Engineer: A lysine flanked by a second lysine and a tyrosine marks this site on a DUF3791 domain-containing protein from Bacteroidota. The binder is an antibody Fv, numbered sequentially along each chain.

Target: METNTLEKETRNKLRFATFIIPKFADAYKMDRQEAYRYLKKYGGLDYLYECWWALHTDNPFWAIRDIYKVCRNNGGLR

Starting design: VH: QVQLVQSGAEVKKPGSSVKVSCKASGGNFNDHPIHWVRQAPGQGLEWIGRIVPLNGNTNYNQKFKGRATITADKSTSTAYMELSSLRSEDTAVYYCARDAGGDIALLDYWGQGTLVTVSS VL: QIQLTQSPSSLSASVGDRVTITCSASSSVDDIYWYQQKPGKAPKAWIYYTSSLVSGVPSRFSGSGSGTDYTLTISSLQPEDFATYYCQQQDSLRWTFGGGTKVEIK

Structure prediction before any mutation:
């Protein structure tokens, strides 16, 4: 993989995370820091980064629900 | 009130396996992860891994992956930790602990500990 | 995997002393949890989210820190506080404990 392509992929992952984390927070009635902690703790953030290309659609609620399910399945009870 | 009661002490030979049980009562077993933590004599706490009883999902400390197997039986509200290929450095007190879950993820209830001694 | 280094490994102090224990992470963590353990007993949860006291923990205990550097402080040491204290982190479902700090009677 060329260095320029890797930099673009990293920027896209971060842009997607910046878009999704606040919406996740709103959907599950957390502040943004709480949402970030929760996602990082229960593997939701790893899942978002690993699968961002499949999650980033024109309907962000699918992504949010899928990310929550990953966390829930890892013991993230809410 | 939540209680975790562990099986009794064991003496094992190198190369064998041990399976420690942890029976939970007084709470919702399925929804709370159960963790296993060990402590060698005079040493600190070492996280082995955990299980979510509802779906059987596990995560392990990489040090123990391949030797440790954590399982749960929902019908008896009992978690198990099996450690194989035992060595003398596996001599320790093994604790199970309940994870409060959710945002906090605090180990709020602990079993009494099970001493496993590995000697020839 | 994030390593937690506690300092000091042990200390001796008198009742009434102010005691500070440090926990340093090998990379940035969001929060540190603390556990108290007395000889022959299972650990007890003590502090969560860096600074929040578990119910029943005396107010002389406090926690603080961010990034890689965290502390537990006992403002006026009491006889029941002589124990070993462990820090702990939970990043990405990979839990680790610090090596512990034993607080002993001088």
């Amino acid at each position: 993989m060329e260095t320029n392509t890797l930099e673009k992929e990293t920027r896209n992952k971060l842009r997607f995370a910046t878009f999704i984390i606040p919406k996740f927070a709103d959907a599950y009635k957390m502040d943004r820091q709480e949402a970030y902690r929760y996602l990082k703790k229960y593997g939701g953030l790893d899942y978002l980064y690993e699968c961002w290309w499949a999650l980033h659609t024109d309907n962000p609620f699918w992504a949010i629900r899928d990310i929550y399910k990953v966390c829930r399945n890892n013991g993230g009870l809410r | 009130q939540v209680q975790l009661v562990q099986s009794g002490a064991e003496v094992k030979k190198p190369g064998s396996s041990v399976k420690v049980s942890c029976k939970a009562s007084g709470g919702n077993f399925n929804d709370h992860p159960i963790h296993w933590v060990r402590q060698a004599p005079g040493q600190g706490l070492e996280w082995i891994g955990r299980i979510v009883p509802l779906n059987g999902n596990t995560n392990y400390n990489q040090k123990f992956k391949g030797r440790a197997t954590i399982t749960a039986d929902k019908s008896t509200s009992t978690a198990y930790m099996e450690l194989s290929s035992l060595r003398s450095e596996d001599t320790a007190v093994y604790y199970c602990a309940r994870d409060a879950g959710g945002d906090i993820a605090l180990l709020d209830y602990w079993g009494q500990g099970t001493l496993v001694t590995v000697s020839s | 995997q994030i390593q937690l280094t506690q300092s000091p490994s042990s200390l001796s102090a008198s009742v009434g002393d102010r005691v500070t224990i440090t926990c340093s992470a090998s990379s940035s963590v969001d929060d540190i949890y603390w556990y108290q353990q007395k000889p022959g007993k299972a650990p007890k949860a003590w502090i969560y989210y860096t600074s929040s006291l578990v119910s029943g923990v005396p107010s002389r205990f406090s926690g603080s820190g961010s990034g890689t550097d965290y502390t537990l402080t006992i403002s006026s040491l009491q006889p029941e506080d002589f124990a070993t204290y462990y820090c702990q982190q939970q990043d990405s479902l990979r839990w680790t404990f610090g090596g512990g700090t034993k607080v002993e009677i001088k």

Analyst: None of these binders has been made or assayed, so all structures and binding effects are predictions. The starting design has no reliable placement on the target.

Engineer: The first step is heavy G102M in CDR-H3, where the glycine has no assignable contacts. Good or bad for binding?

Analyst: Bad, by prediction, so the starting design remains the running best. The variant has no reliable placement either, leaving no contacts to explain the decline.

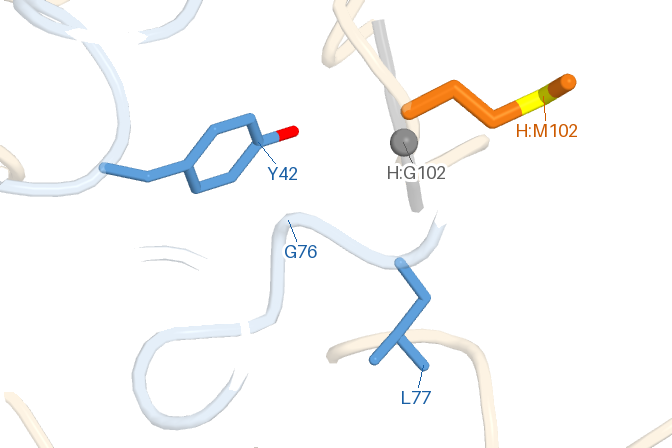
Heavy G102M is shown with the old residue in gray, the new one in orange, and target Y42, G76 and L77 in blue. In every panel, a dashed line is a polar contact in that particular model; the description keeps to bonds found in a majority of the models.

Engineer: Heavy D99E lengthens a CDR-H3 acid whose contacts are also unknown. Would you keep it or drop it?

Analyst: Keep it; predicted binding improves, making this the running best. The Fv now adopts a defined pose, with heavy E99 hydrogen-bonded to target Y42. The extra methylene may let the carboxylate reach its partner.

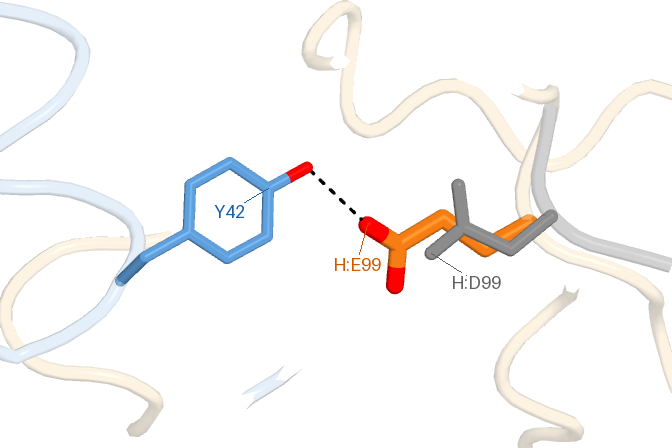
Heavy D99E is shown with target Y42.

Engineer: Rate heavy P33I with heavy A105P: helps, hurts, or neutral? The CDR-H1 proline grazes target G75, and the CDR-H3 alanine grazes target K41 and Y42.

Analyst: The pair hurts predicted binding and is set aside. The pose becomes uncertain. Removing one proline and adding another could reshape both loops, but neither replacement can be singled out.

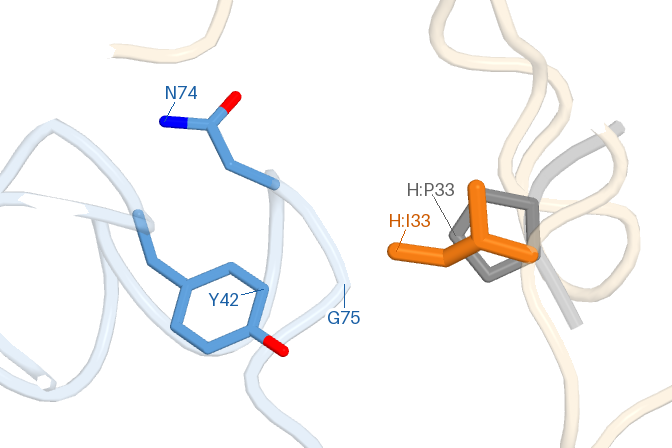
Heavy P33I is shown with target Y42, N74 and G75.

Engineer: Is binding lost with heavy R50G, light S28Y and light D91F? The CDR-H2 arginine hydrogen-bonds to the backbone of target N74, the CDR-L1 serine has no stable partner, and the CDR-L3 aspartate rests against target K40.

Analyst: Yes, predicted binding declines sharply, and no clear pose survives. Losing a hydrogen bond or an acid beside a lysine could each contribute.

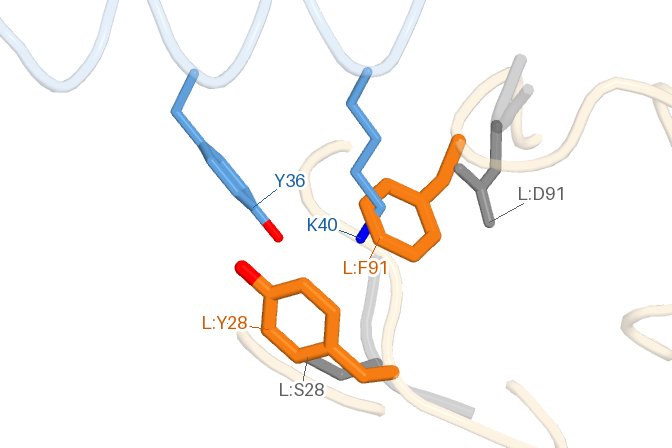
Light D91F and S28Y are overlaid on the earlier design's pose, with target Y36 and K40.

Engineer: Heavy N30S changes a CDR-H1 residue with no lasting target contact. Good or bad?

Analyst: Neither; predicted binding is about the same, and the running best keeps its asparagine. Serine finds no steady partner either, which probably explains the indifference.

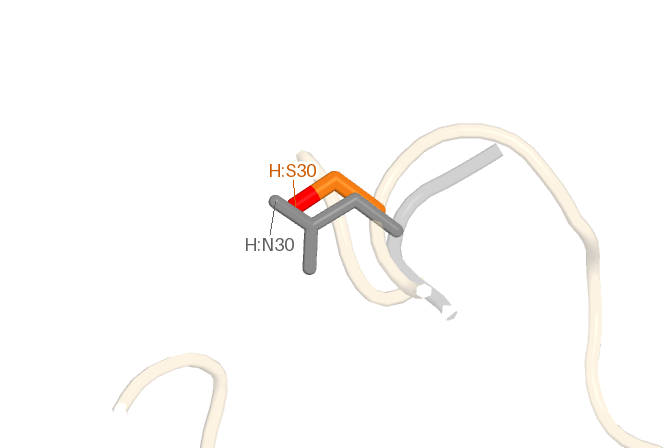
Heavy N30S is shown with no target residue near enough to draw.

Engineer: Now heavy P33I and A105P come with light Q90M in CDR-L3. The old residues only brush the target: proline at G75, alanine at K41 and Y42, glutamine at K41. Keep or drop?

Analyst: Keep all three; binding is predicted to improve, giving a new running best. Heavy I33 sits against target G75, while heavy P105 and light M90 both press on target K41. Heavy E99 trades its bond to target Y42 for a salt bridge with K41. Heavy D103 gains a hydrogen bond to target Y42 but leaves Y38, and heavy L54 replaces heavy D31 against target L77.

Since the heavy pair fares worse without it, light M90 makes the difference in this combination. Its flexible, nonpolar side chain plausibly suits the lysine's hydrocarbon stem.

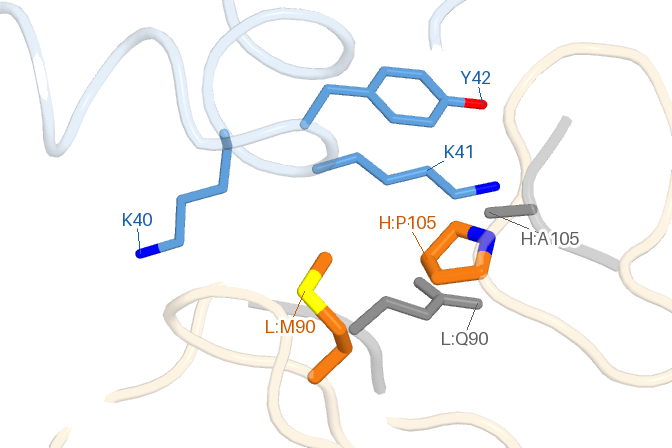
Light Q90M and heavy A105P are shown with target K40, K41 and Y42.

Engineer: How do you rate heavy N30S with heavy A100G? The asparagine now skims target L77, and the CDR-H3 alanine has no steady contact.

Analyst: They hurt predicted binding badly. Serine still skims target L77, and glycine has no partner. Heavy D103 loses its hold on target Y42, and heavy L54 leaves target L77. New hydrogen bonds, from heavy E99 to target Y42 and between the backbones of light S92 and target K40, apparently fail to compensate.

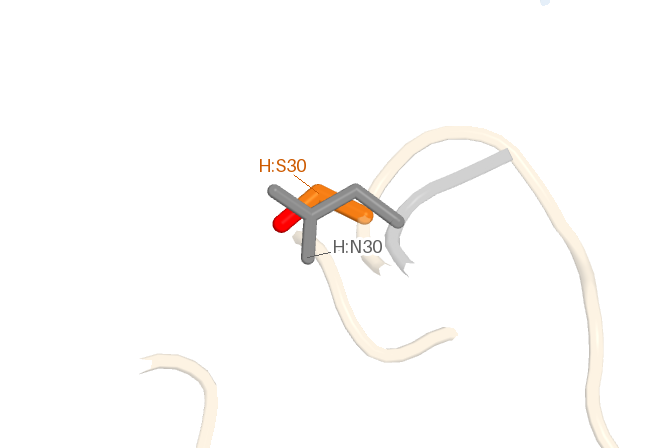
Heavy N30S is shown without target residues, as none is close enough.

Engineer: Is binding lost with heavy A100G alone, at that same noncontacting alanine?

Analyst: Yes, computed binding falls steeply, so this replacement could account for the previous step. Glycine still has no partner. The same two hydrogen bonds appear, and light D91 settles against target K40, but heavy D103 again releases target Y42 and heavy V52 leaves target N74. Alanine may hold CDR-H3 in a shape that the more flexible glycine cannot maintain.

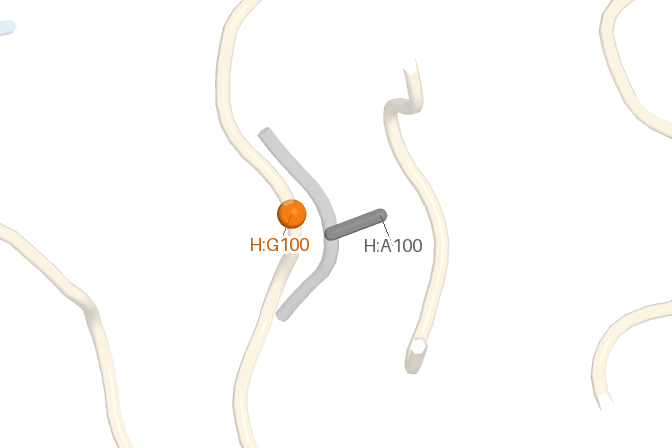
Heavy A100G is shown with no target residue in drawing range.

Engineer: Light D91Q replaces an aspartate now salt-bridged to target K40. Good or bad?

Analyst: Very bad, the prediction says, and the pose is no longer dependable. Glutamine is polar but uncharged, which suggests that the negative charge matters. That also fits the earlier variant carrying phenylalanine here.

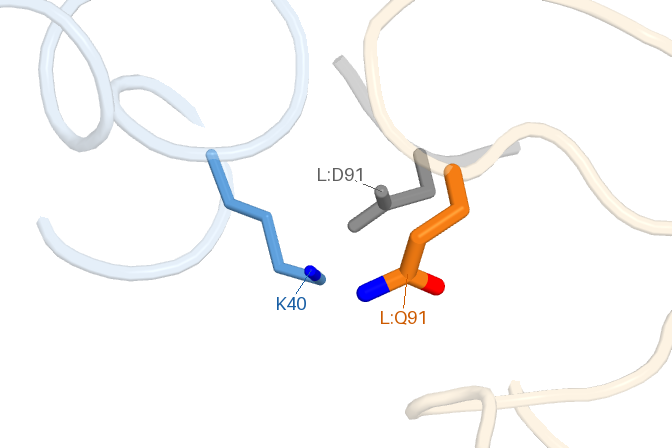
Light D91Q is shown with target K40.

Engineer: Light Y49E changes a CDR-L2 tyrosine lying against target R37. Would you keep it?

Analyst: Drop it; predicted binding suffers greatly. The glutamate does form a salt bridge with target R37, but light D30 loses its packing with target Y36. A broad ring probably serves this arginine better than another acid on an already acidic light-chain surface.

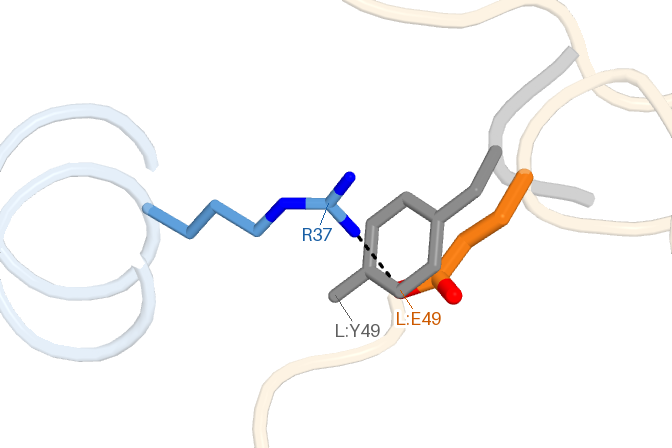
Light Y49E is shown with target R37.

Engineer: Rate heavy E99Y with heavy D103V, both in CDR-H3. The glutamate pairs with target K41. The aspartate makes a backbone hydrogen bond to that lysine, bonds to and leans on target Y42, and salt-bridges target R78.

Analyst: They hurt predicted binding severely, leaving no trustworthy pose. Removing two acids that face basic residues is the likely cause, though their shares cannot be separated.

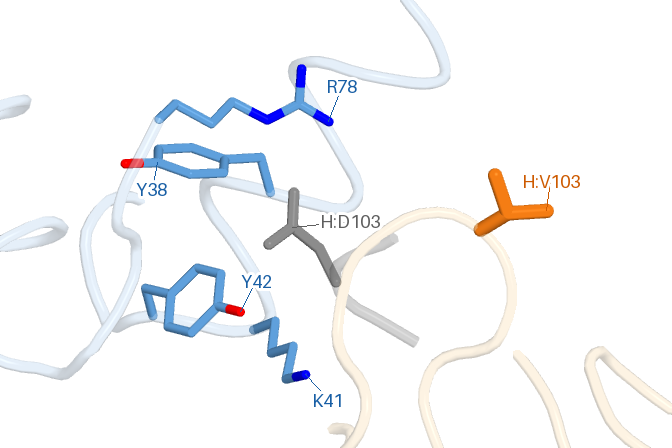
Heavy D103V is overlaid on the earlier design's pose, with target Y38, K41, Y42 and R78.

Engineer: Is binding lost with heavy I33V, L54E and P105I? The old residues, one in each heavy CDR, lie against target G75, L77 and K41, respectively.

Analyst: Yes, modelled binding drops a long way. Heavy V33 and I105 retain those contacts, but heavy E54 hardly reaches target L77, a poor partner for a charge. Heavy D103 leaves target Y42 and sits near the like-charged target E34, and heavy I104 loses its backbone bond to target K41. Heavy E99 gains a bond to target Y42, and light W95 meets target K41. Weaker packing and a shifted CDR-H3 may both contribute.

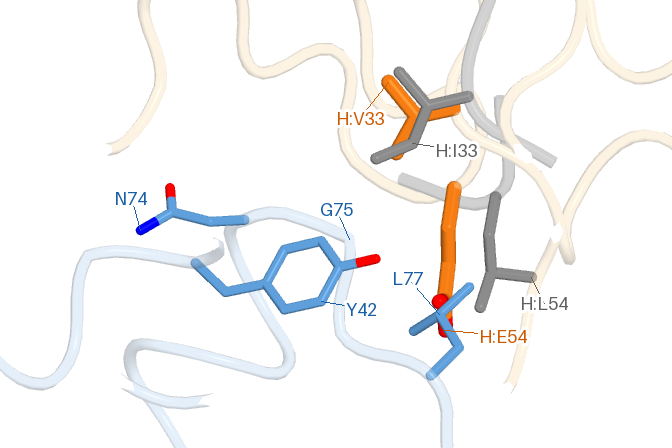
Heavy I33V and L54E are shown with target Y42, N74, G75 and L77.

Engineer: Take heavy N57T, light D30T and light L93I. The CDR-H2 asparagine bonds to the backbone of target N73, the CDR-L1 aspartate touches and hydrogen-bonds to target Y36, and the CDR-L3 leucine nestles against target Y42 and N74. Good or bad?

Analyst: Very bad for expected binding, with no settled pose. All three new side chains branch near the backbone and might fit poorly, but no single culprit emerges.

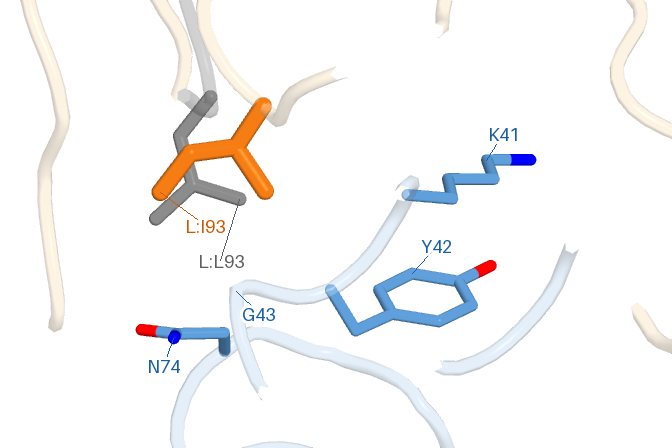
Light L93I is shown with target K41, Y42, G43 and N74.

Engineer: Heavy P105I alone replaces the proline against target K41. Keep or drop?

Analyst: Drop it; predicted binding suffers heavily, and the placement becomes unreliable. Isoleucine is also nonpolar, so proline's compact ring or its backbone constraint is probably what counts here.

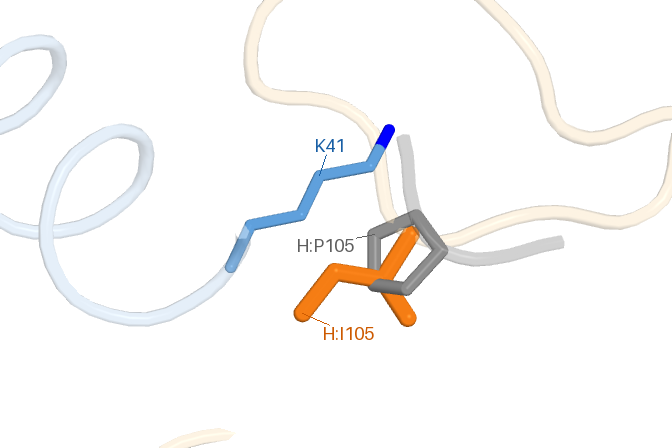
Heavy P105I is shown with target K41.

Engineer: Rate heavy N55I with heavy D103K. The CDR-H2 asparagine bonds to the backbone of target N73, and the aspartate engages target K41, Y42 and R78.

Analyst: They hurt greatly in the prediction, and the Fv takes a different pose. Heavy I55 lies against target A54, while heavy K103 just brushes target E9. A positive charge facing basic residues could disfavor the earlier pose, as could the missing asparagine bond.

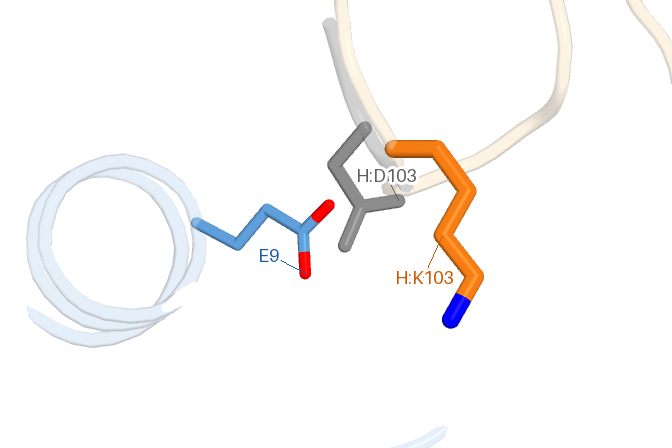
Heavy D103K is shown with target E9, with the old binder overlaid on the new pose.

Engineer: Is binding lost with heavy R50Q and P105E? The arginine bonds to the backbone of target N74, and the proline contacts target K41.

Analyst: Yes, the predicted loss is large, and no convincing pose remains. An acid near a lysine sounds attractive, but giving up the proline may again be costly. The shorter glutamine might also miss the backbone bond.

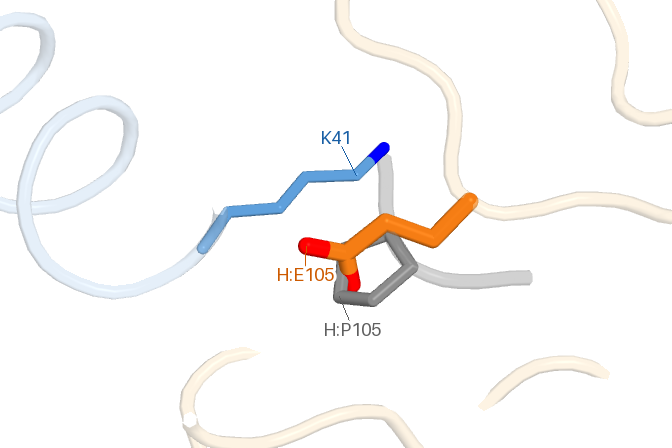
Heavy P105E is shown with target K41.

Engineer: Good or bad: heavy N57P with heavy I104L? The asparagine bonds to the backbone of target N73, and the CDR-H3 isoleucine makes a backbone hydrogen bond to target K41.

Analyst: Very bad for computed binding, and the pose is unresolved. Proline cannot reproduce the asparagine's hydrogen bond and may distort CDR-H2, although the leucine could contribute too.

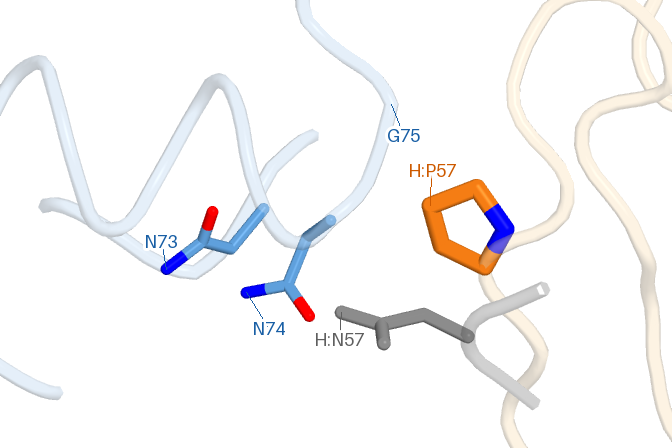
Heavy N57P is shown with target N73, N74 and G75.

Engineer: Heavy N30S comes with heavy D108A. The asparagine grazes target L77, and the CDR-H3 aspartate has no consistent target contact. Keep or drop?

Analyst: Keep both; predicted binding improves, and this becomes the running best. Serine still grazes target L77 and alanine has no steady partner, while heavy D103 gains packing against target Y38. The serine's earlier neutrality hints at an indirect effect of heavy D108A, but that replacement is never isolated, and neither position's own contacts explain the gain.

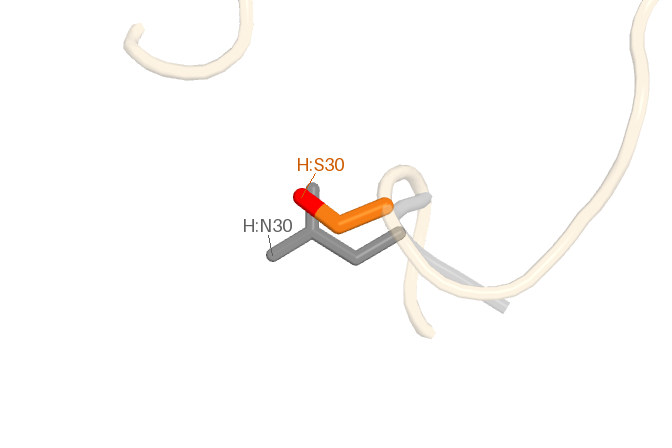
Heavy N30S is shown with no target residue close enough to include.

Engineer: Which design is best overall?

Analyst: That one. It carries heavy N30S, P33I, D99E, A105P and D108A, plus light Q90M. It is predicted to bind far better than the start, with a confidently modelled interface.

Final design: VH: QVQLVQSGAEVKKPGSSVKVSCKASGGNFSDHIIHWVRQAPGQGLEWIGRIVPLNGNTNYNQKFKGRATITADKSTSTAYMELSSLRSEDTAVYYCAREAGGDIPLLAYWGQGTLVTVSS VL: QIQLTQSPSSLSASVGDRVTITCSASSSVDDIYWYQQKPGKAPKAWIYYTSSLVSGVPSRFSGSGSGTDYTLTISSLQPEDFATYYCQQMDSLRWTFGGGTKVEIK

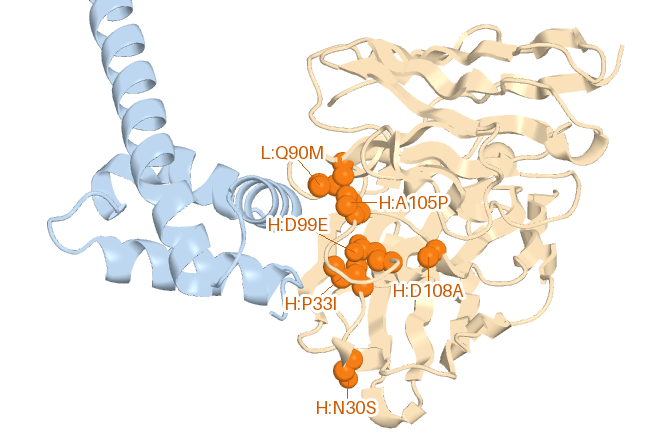
The final complex is shown with the target in pale blue, the binder in pale orange, and side chains that differ from the start as orange spheres.

Engineer: What does this target want from a binder?

Analyst: The predictions favor acids facing its basic residues: heavy E99 for target K41, heavy D103 for target R78, light D30 and D91 for target K40, and light D31 for target R37. They also favor packing around those charges, with heavy P105 and light M90 against target K41, and aromatic light Y49 against target R37. Target Y42 takes a hydrogen bond from heavy D103 and nonpolar contact from light L93.

Along target N73 to L77, the modelled interface uses hydrogen-bond donors at heavy R50, N55 and N57 and nonpolar side chains at heavy I33, V52 and L54, though none of these is varied alone.

The predictions argue against neutralizing or reversing the interface acids, trading the ring of light Y49 for a salt bridge, or loosening CDR-H3 with glycine in place of heavy A100. With light M90 present, they favor keeping the proline at heavy position 105.